# Fitting a nanobody to a DUF3108 protein

A site that mixes greasy side chains, charged groups and exposed loop backbone poses an awkward chemical problem. Covering the greasy parts is favorable, but each polar group buried along the way loses water and needs a new partner. A nanobody faced that problem here, and its target was a DUF3108 domain-containing protein from Hahella. All the structures and outcomes were computed predictions, and none was tested at the bench.

The target sequence was: MRGHLRALADTLRLPVACSLFFVAASAVTAPSQAYANQELIPTKAEYKASYKKGIPIRGAAVRELKQLKDGSWSYNFDVTSFIVDINERVNFQWVNDYIRPTNYSYERSGWVKDKKATVDFNWDKMSVRNNVENKPWSMTIPEQTLDKLSYQLQLRLDLAKGMTDLVYKVADGGHLKEFVFSVVGEEKLDTRLGKIDCIVVEKVRKPDSDRQTRLWFAKDWNYLLVQMVQIEPDGEKYEIYLEKAKVGDRVIKP

The starting nanobody was: QLQLVESGGGLVQPGGSLRLSCEASGFTYSDNLMAWYRQAPGKQRELVAFILSDGQTAFADSVKGRFTISRDNAKNTVYLQMNSLRPEDTAIYYCAKRVKLASGELDEYWGKGTPVTVSS

This is the structural model for those sequences.
């Protein structure tokens, strides 16, 4: 008898959760950008990750920001576990302190059904071409539209500039979504790498939402993400914790 | 012909033990995932445990610490050892095998099930 992955796939929703960061809305006064752009600093960070829905699953994750030979940038997020691997990447131009994506890709493999998705940006036409499982379609986008990976980097970079208006338009699966975050405090966080001074950020959600997302960014390390905790309405919990990182030439040590 | 056959089910009192077996035939026993599911009357089928070909295992919270899973690759057989059985473990237990295709799809094969009743 041949069946499908219905129950196991539901249990192992980790791959969808790799784009855990979610969003919506605030009032802003944008700073003038007539002067020098914020400098991007190549960064590599390694995390331990965990996910639990009936069956506990642990993994490792890597985030890497690097400059390409043509002067453009690549940002990736790679998750490895014994059940599932996820690879996300975005190529982008850094323009006036904002990410201008060119291509986003997502791949999932392992003991779940493989999934591939891409978003190709055409800024001359102000559009994106989405392709999910070989089913492409296009939509129009406004200026400063991001993909599901690059908004996470933009959030970090905006925090590093001291911005409090943390609102992002994201092309996600053929839909334009709005993601909003707020700074809720500062915390000296005890970590495997010692005490790290963090700015604490929460995703802004509807008042009746049971989903919660909290993020800790290292103030002294170009606002690198140190910890994230997300709790889903059904009690699912996603966590990542920094294990090691290099920010430019600086290595984070206890 | 590809076939999974469960055995070892039956009636047992609370606190008792049973060992379920699932013998696979017609498969090359290579990279695959073997799993046990169960379905209680009026309930949806739920995952109980699985084991990968490299021996890594995982368990539902409801059975963790009471059940163990193992495989004997030479016999193409997977086992579910069920200890400290409770009435809520009463269900039909199904063996499943997943094989990853080159296309990235998963083929999944099921046994016919073996009933387990935990009752005084």

Residues were numbered sequentially along each chain, without an antibody numbering scheme. Each design was built from the best one so far, called the reference, and compared with it.

## 1. Glu108 to Asp

The first design changed binder Glu108 to Asp, shortening an acidic side chain in CDR3, the third binding loop. The starting nanobody could not be placed reliably on the target, so its contacts were unknown.

The change was predicted to weaken binding and was dropped. The variant's placement was also uncertain, which left no structural explanation.

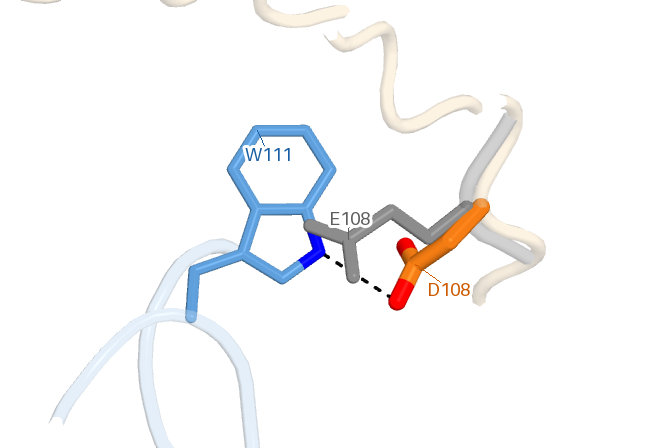
Glu108 to Asp is shown with the old binder overlaid on the new pose, the old side chain in gray, the new in orange and target Trp111 in blue. Throughout, dashed lines are the polar contacts of just the one model drawn; a bond that most other predictions lack is treated as absent in the text.

## 2. Lys100 to Leu

Changing binder Lys100 to Leu replaced a positive charge in CDR3 with a hydrocarbon. The lysine had no assignable partner.

Predicted binding weakened, and the lysine stayed. Neither version had a trustworthy pose to show why.

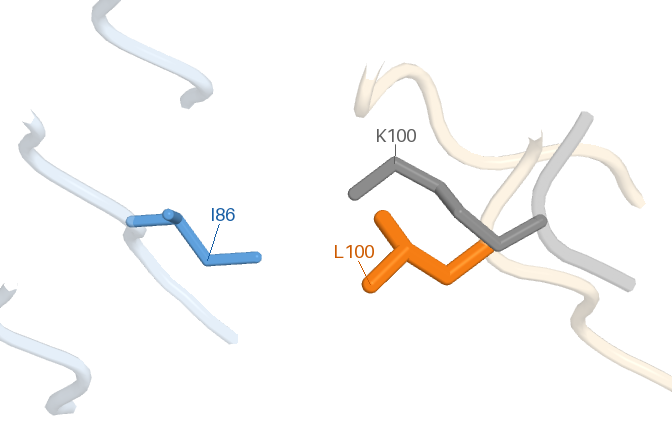
Lys100 to Leu appears with target Ile86, the old binder superimposed on the new pose.

## 3. Phe50 to Glu, Leu52 to Met and Leu106 to Val

This design combined Phe50 to Glu and Leu52 to Met in the binder's CDR2 with Leu106 to Val in CDR3. All three original residues were hydrophobic, with unknown contacts.

Together the changes were predicted to weaken binding, and they were discarded. Losing nonpolar surface may have mattered, but the pose remained unresolved and no change was isolated.

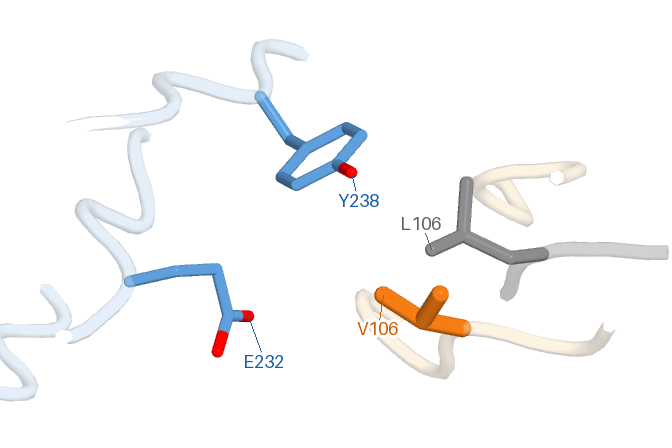
Leu106 to Val is drawn with target Glu232 and Tyr238, the old binder laid over the new pose.

## 4. Leu33 to Ile, Glu105 to Lys and Glu108 to Asp

Leu33 to Ile moved a branch point in the binder's CDR1, while in CDR3 Glu105 to Lys reversed a charge and Glu108 to Asp shortened an acid. What the old residues touched was uncertain.

The combination was predicted to weaken binding, so the reference stood. Again there was no dependable interface to interpret.

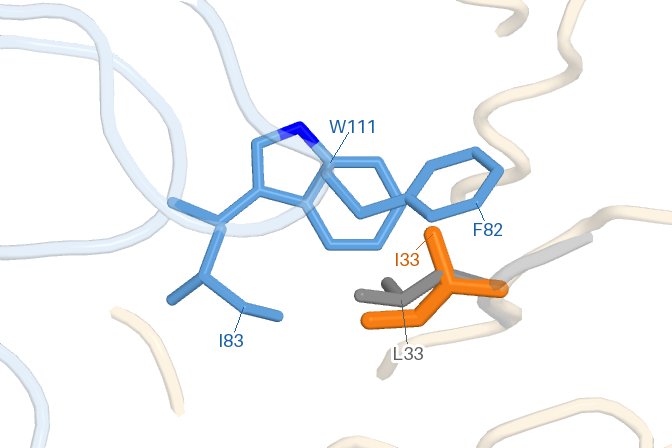
Leu33 to Ile is shown with target Phe82, Ile83 and Trp111, the old binder overlaid on the new pose.

## 5. Asn32 to Leu

In the binder's CDR1, Asn32 to Leu exchanged a polar amide, whose partners were unknown, for a nonpolar group of similar size.

Binding was predicted to weaken, and the change was set aside. Without a credible pose, the cause stayed open.

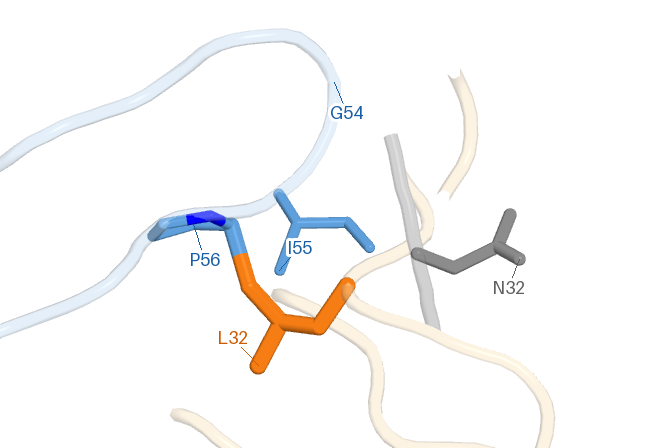
Asn32 to Leu appears with target Gly54, Ile55 and Pro56, the old binder superimposed on the new pose.

## 6. Asn32 to Ile, Lys100 to Leu and Tyr109 to Ile

The binder received three aliphatic side chains through Asn32 to Ile in CDR1 and Lys100 to Leu and Tyr109 to Ile in CDR3. None of the outgoing residues had established contacts.

This set was predicted to weaken binding and was not kept. The added hydrocarbon produced no reliable placement, and hence no contacts to explain the loss.

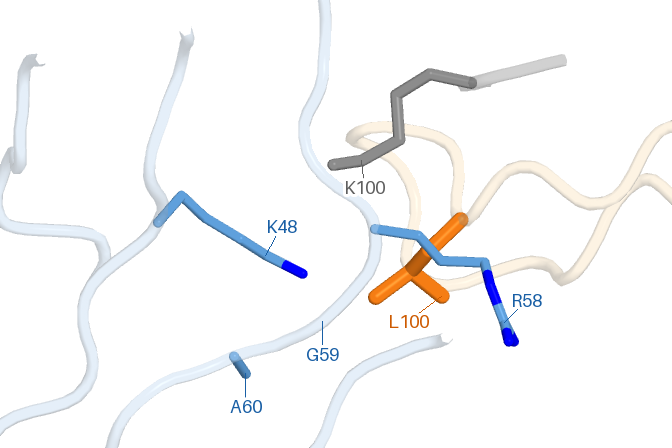
Lys100 to Leu is drawn with target Lys48, Arg58, Gly59 and Ala60, the old binder laid over the new pose.

## 7. Asp31 to Asn

Changing binder Asp31 to Asn removed a negative charge from CDR1 while nearly preserving its shape. The aspartate's neighbors on the target were unknown.

The change was predicted to strengthen binding, and this design became the reference. The nanobody now had a credible pose, with Asn31 resting against target Trp111. A neutral amide costs less to strip of water than a carboxylate, which probably suited a position beside an aromatic ring.

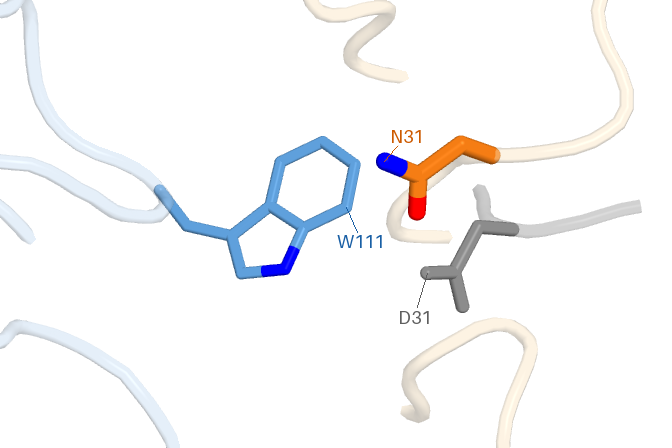
Asp31 to Asn is shown with target Trp111.

## 8. Leu106 to Ile

Next came Leu106 to Ile in the binder's CDR3. The leucine lay against target Trp111 and Val112 and made a backbone hydrogen bond to target Arg6.

Predicted binding strengthened, and the isoleucine was carried forward. It kept both hydrophobic partners but lost the hydrogen bond, so the contacts alone did not explain the gain. Its shape may have fitted the target loop better.

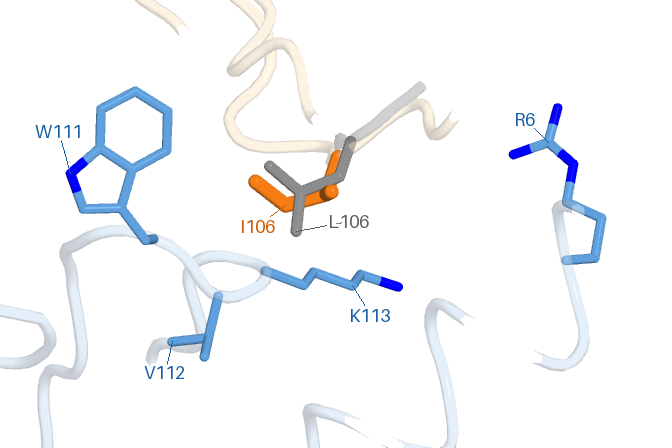
Leu106 to Ile appears with target Arg6, Trp111, Val112 and Lys113.

## 9. Asn32 to Val, Ile106 to Val and Glu108 to Val

This design changed binder Asn32 to Val in CDR1, and Ile106 to Val and Glu108 to Val in CDR3. Asn32 had grazed target Trp111, Ile106 had covered target Trp111 and Val112, and Glu108 had just reached target Leu5.

The trio was predicted to weaken binding and was dropped. Val32 still grazed Trp111, and Val108 brushed target Gly3 and Leu5. Val106 held only Val112, and binder Asn31 also lost its packing against Trp111, although binder Lys100 gained some. Poorer coverage of the tryptophan was a plausible cause, but no single change could be blamed.

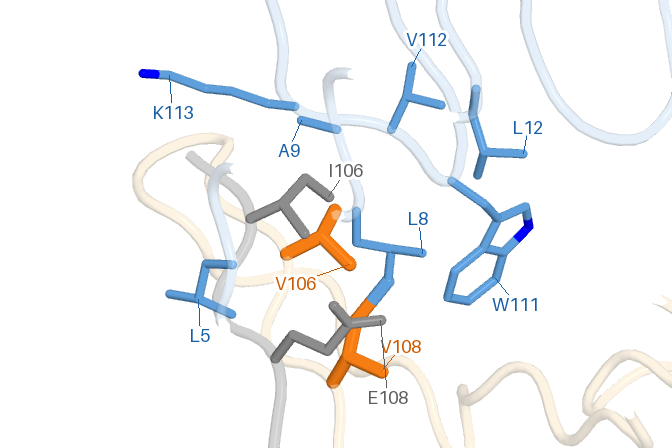
Ile106 to Val and Glu108 to Val are drawn with target residues including Leu5, Trp111 and Val112.

## 10. Ser53 to Val, Phe59 to Tyr and Glu105 to Asn

Ser53 to Val and Phe59 to Tyr in the binder's CDR2 accompanied Glu105 to Asn in CDR3. Ser53 had lightly met target Trp111, and Phe59 had skimmed target Ile55 and Pro56. Glu105 had lain against target Lys113 in a salt bridge.

Predicted binding was essentially unchanged, so the reference stayed. Val53 had no consistent partner, Tyr59 kept the same faint contacts, and Asn105 only brushed Lys113. Binder Lys100 gained packing against Trp111. Either the salt bridge contributed little or something else offset its loss.

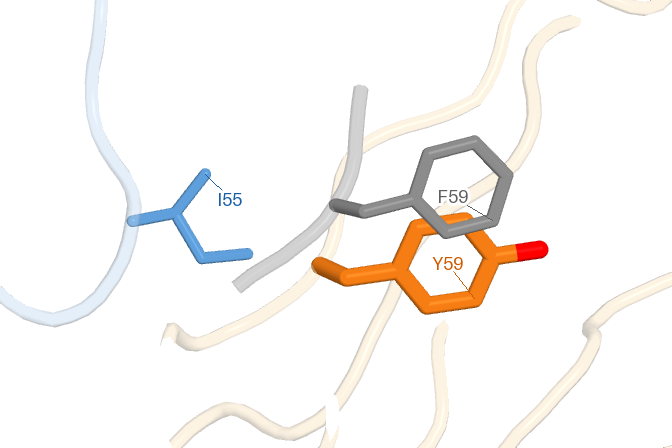
Phe59 to Tyr is shown with target Ile55.

## 11. Glu108 to Phe

Changing binder Glu108 to Phe put an aromatic ring in CDR3, where the acid had made only glancing contact with target Leu5.

This was predicted to weaken binding greatly, and the change was rejected. The nanobody no longer had a reliable pose. The old contact was too slight to explain that, though the ring's bulk or the missing charge might have disturbed the loop.

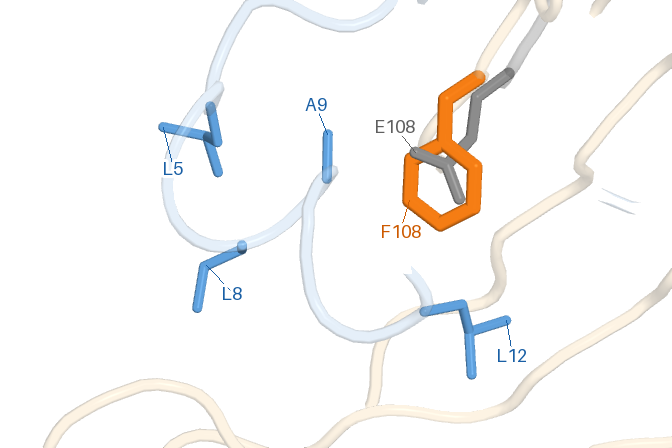
Glu108 to Phe appears with target Leu5, Leu8, Ala9 and Leu12.

## 12. Lys100 to His

This design changed binder Lys100 to His in CDR3. The lysine donated hydrogen bonds to the backbone of target Gly110 and Val112 and formed a salt bridge with target Asp114.

Predicted binding weakened sharply, and the lysine was retained. The variant could not be placed with confidence. Histidine, shorter and mostly neutral, probably could not replace a flexible, charged amine that satisfied backbone carbonyls and a carboxylate at once. The earlier loss with leucine was consistent with this reading.

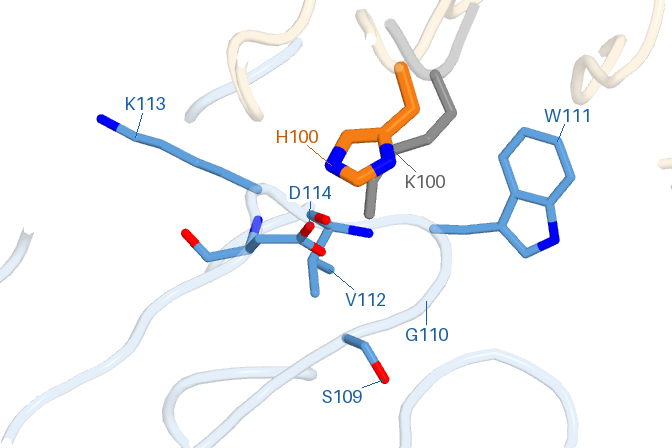
Lys100 to His is drawn with target Ser109 through Asp114, the variant overlaid on the earlier design's pose.

## 13. Thr57 to Ser, Glu105 to Asn and Glu108 to Asp

Three binder side chains shrank, through Thr57 to Ser in CDR2 and Glu105 to Asn and Glu108 to Asp in CDR3. Thr57 had grazed target Phe82, Glu105 had paired with target Lys113, and Glu108 had brushed target Leu5.

The combination was predicted to strengthen binding and became the reference. Ser57 still grazed Phe82, Asn105 gave up the salt bridge, and Asp108 sat more closely against Leu5. Binder Lys100 gained packing against target Trp111 as binder Ile106 lost it.

CDR3 may have settled into a better fit, although no individual change could take the credit. Asp108 alone had been unfavorable in the starting nanobody, so any benefit from it apparently depended on context.

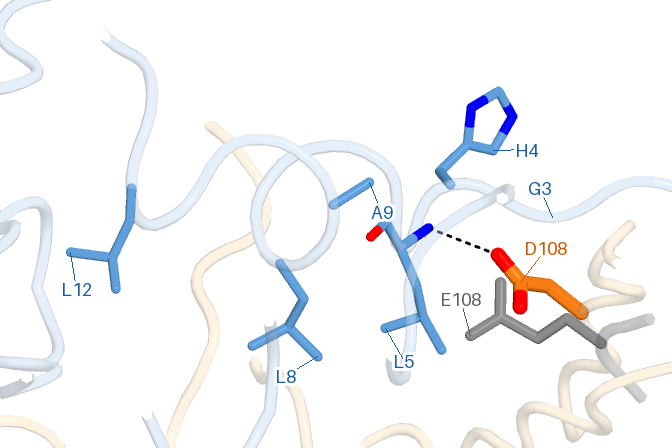
Glu108 to Asp is shown with target Gly3, His4, Leu5, Leu8, Ala9 and Leu12.

## 14. Phe50 to Leu, Phe59 to Leu and Tyr109 to Arg

The binder lost three aromatic rings through Phe50 to Leu and Phe59 to Leu in CDR2 and Tyr109 to Arg in CDR3. Phe50 had nestled against target Ile55, Ile57, Phe82 and Ile83. Phe59 had skimmed target Ile55 and Pro56, while Tyr109 had no persistent target contact.

Binding was predicted to strengthen, and all three changes were carried forward. Leu50 lost Ile57 but kept its other partners, Leu59 made the same light contacts, and Arg109 found no steady partner. These contacts did not account for the gain. Leucine at least preserved the nonpolar character of position 50, unlike the glutamate in design 3.

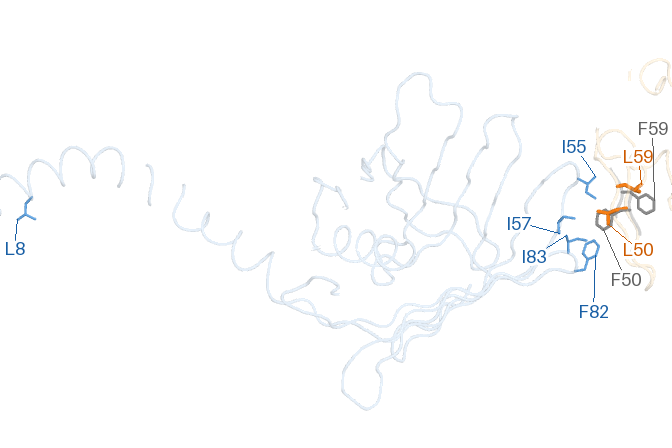
Phe50 to Leu and Phe59 to Leu appear with target Leu8, Ile55, Ile57, Phe82 and Ile83.

## 15. Ser57 to Gln

Changing binder Ser57 to Gln lengthened a polar CDR2 side chain that had just reached target Phe82.

Predicted binding stayed about the same, and the serine was kept. Gln57 likewise only grazed Phe82, suggesting a tolerant position at the rim. Binder Leu33 and Arg98 gained packing against target Leu5 without evident benefit.

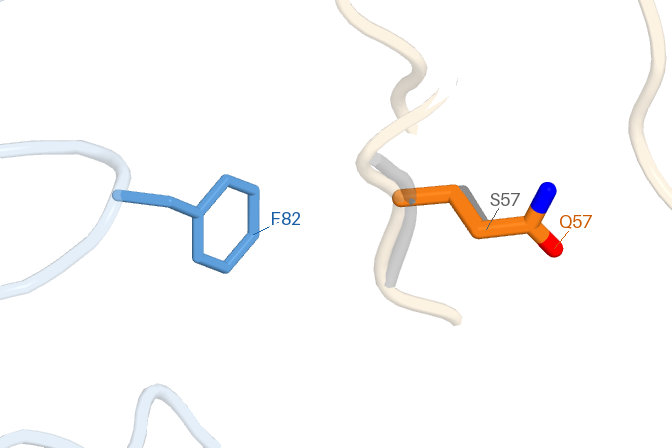
Ser57 to Gln is drawn with target Phe82, the old binder superimposed on the new pose.

## What the predictions favored

Design 14 was the best overall, with the sequence: QLQLVESGGGLVQPGGSLRLSCEASGFTYSNNLMAWYRQAPGKQRELVALILSDGQSALADSVKGRFTISRDNAKNTVYLQMNSLRPEDTAIYYCAKRVKLASGNIDDRWGKGTPVTVSS

It carried Asp31 to Asn, Phe50 to Leu, Thr57 to Ser, Phe59 to Leu, Glu105 to Asn, Leu106 to Ile, Glu108 to Asp and Tyr109 to Arg. It was predicted to bind far more strongly than the start, with moderate confidence in the interface.

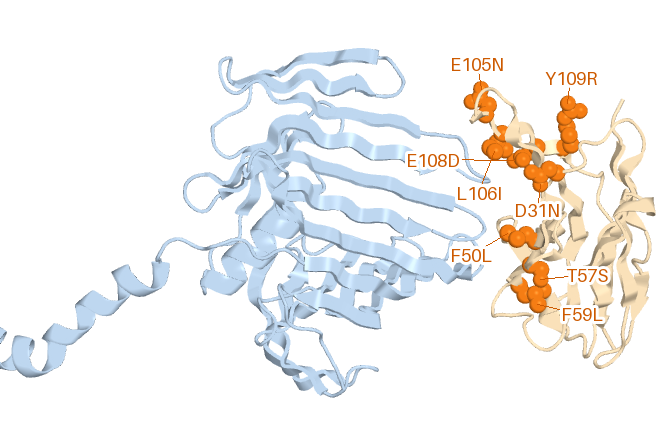
The whole final complex is shown with the target in pale blue, the binder in pale orange and the side chains that differ from the start as orange spheres.

The predictions favored a binder that covered two hydrophobic areas. Target Trp111 was surrounded by binder Asn31, Leu33, Leu52, Arg98 and Lys100, with a neutral amide preferred over an acid at position 31. The patch formed by target Ile55, Phe82 and Ile83 suited binder leucines at framework position 47 and CDR2 positions 50 and 52. Alongside them, binder Gln56 met target Phe82 and binder Asp61 met target Pro56.

The polar groups of the target's tryptophan loop were matched by long, positive side chains. Binder Arg98 hydrogen-bonded to the backbone of target Trp111, and binder Lys100 engaged both the loop backbone and target Asp114, which also shared a backbone hydrogen bond with binder Gly104. Isoleucine was favored at binder position 106, against target Val112 and Lys113, whereas the salt bridge from position 105 appeared dispensable. Above all, the predictions argued against replacing binder Lys100 or exchanging the acid at position 108 for a bulky aromatic ring.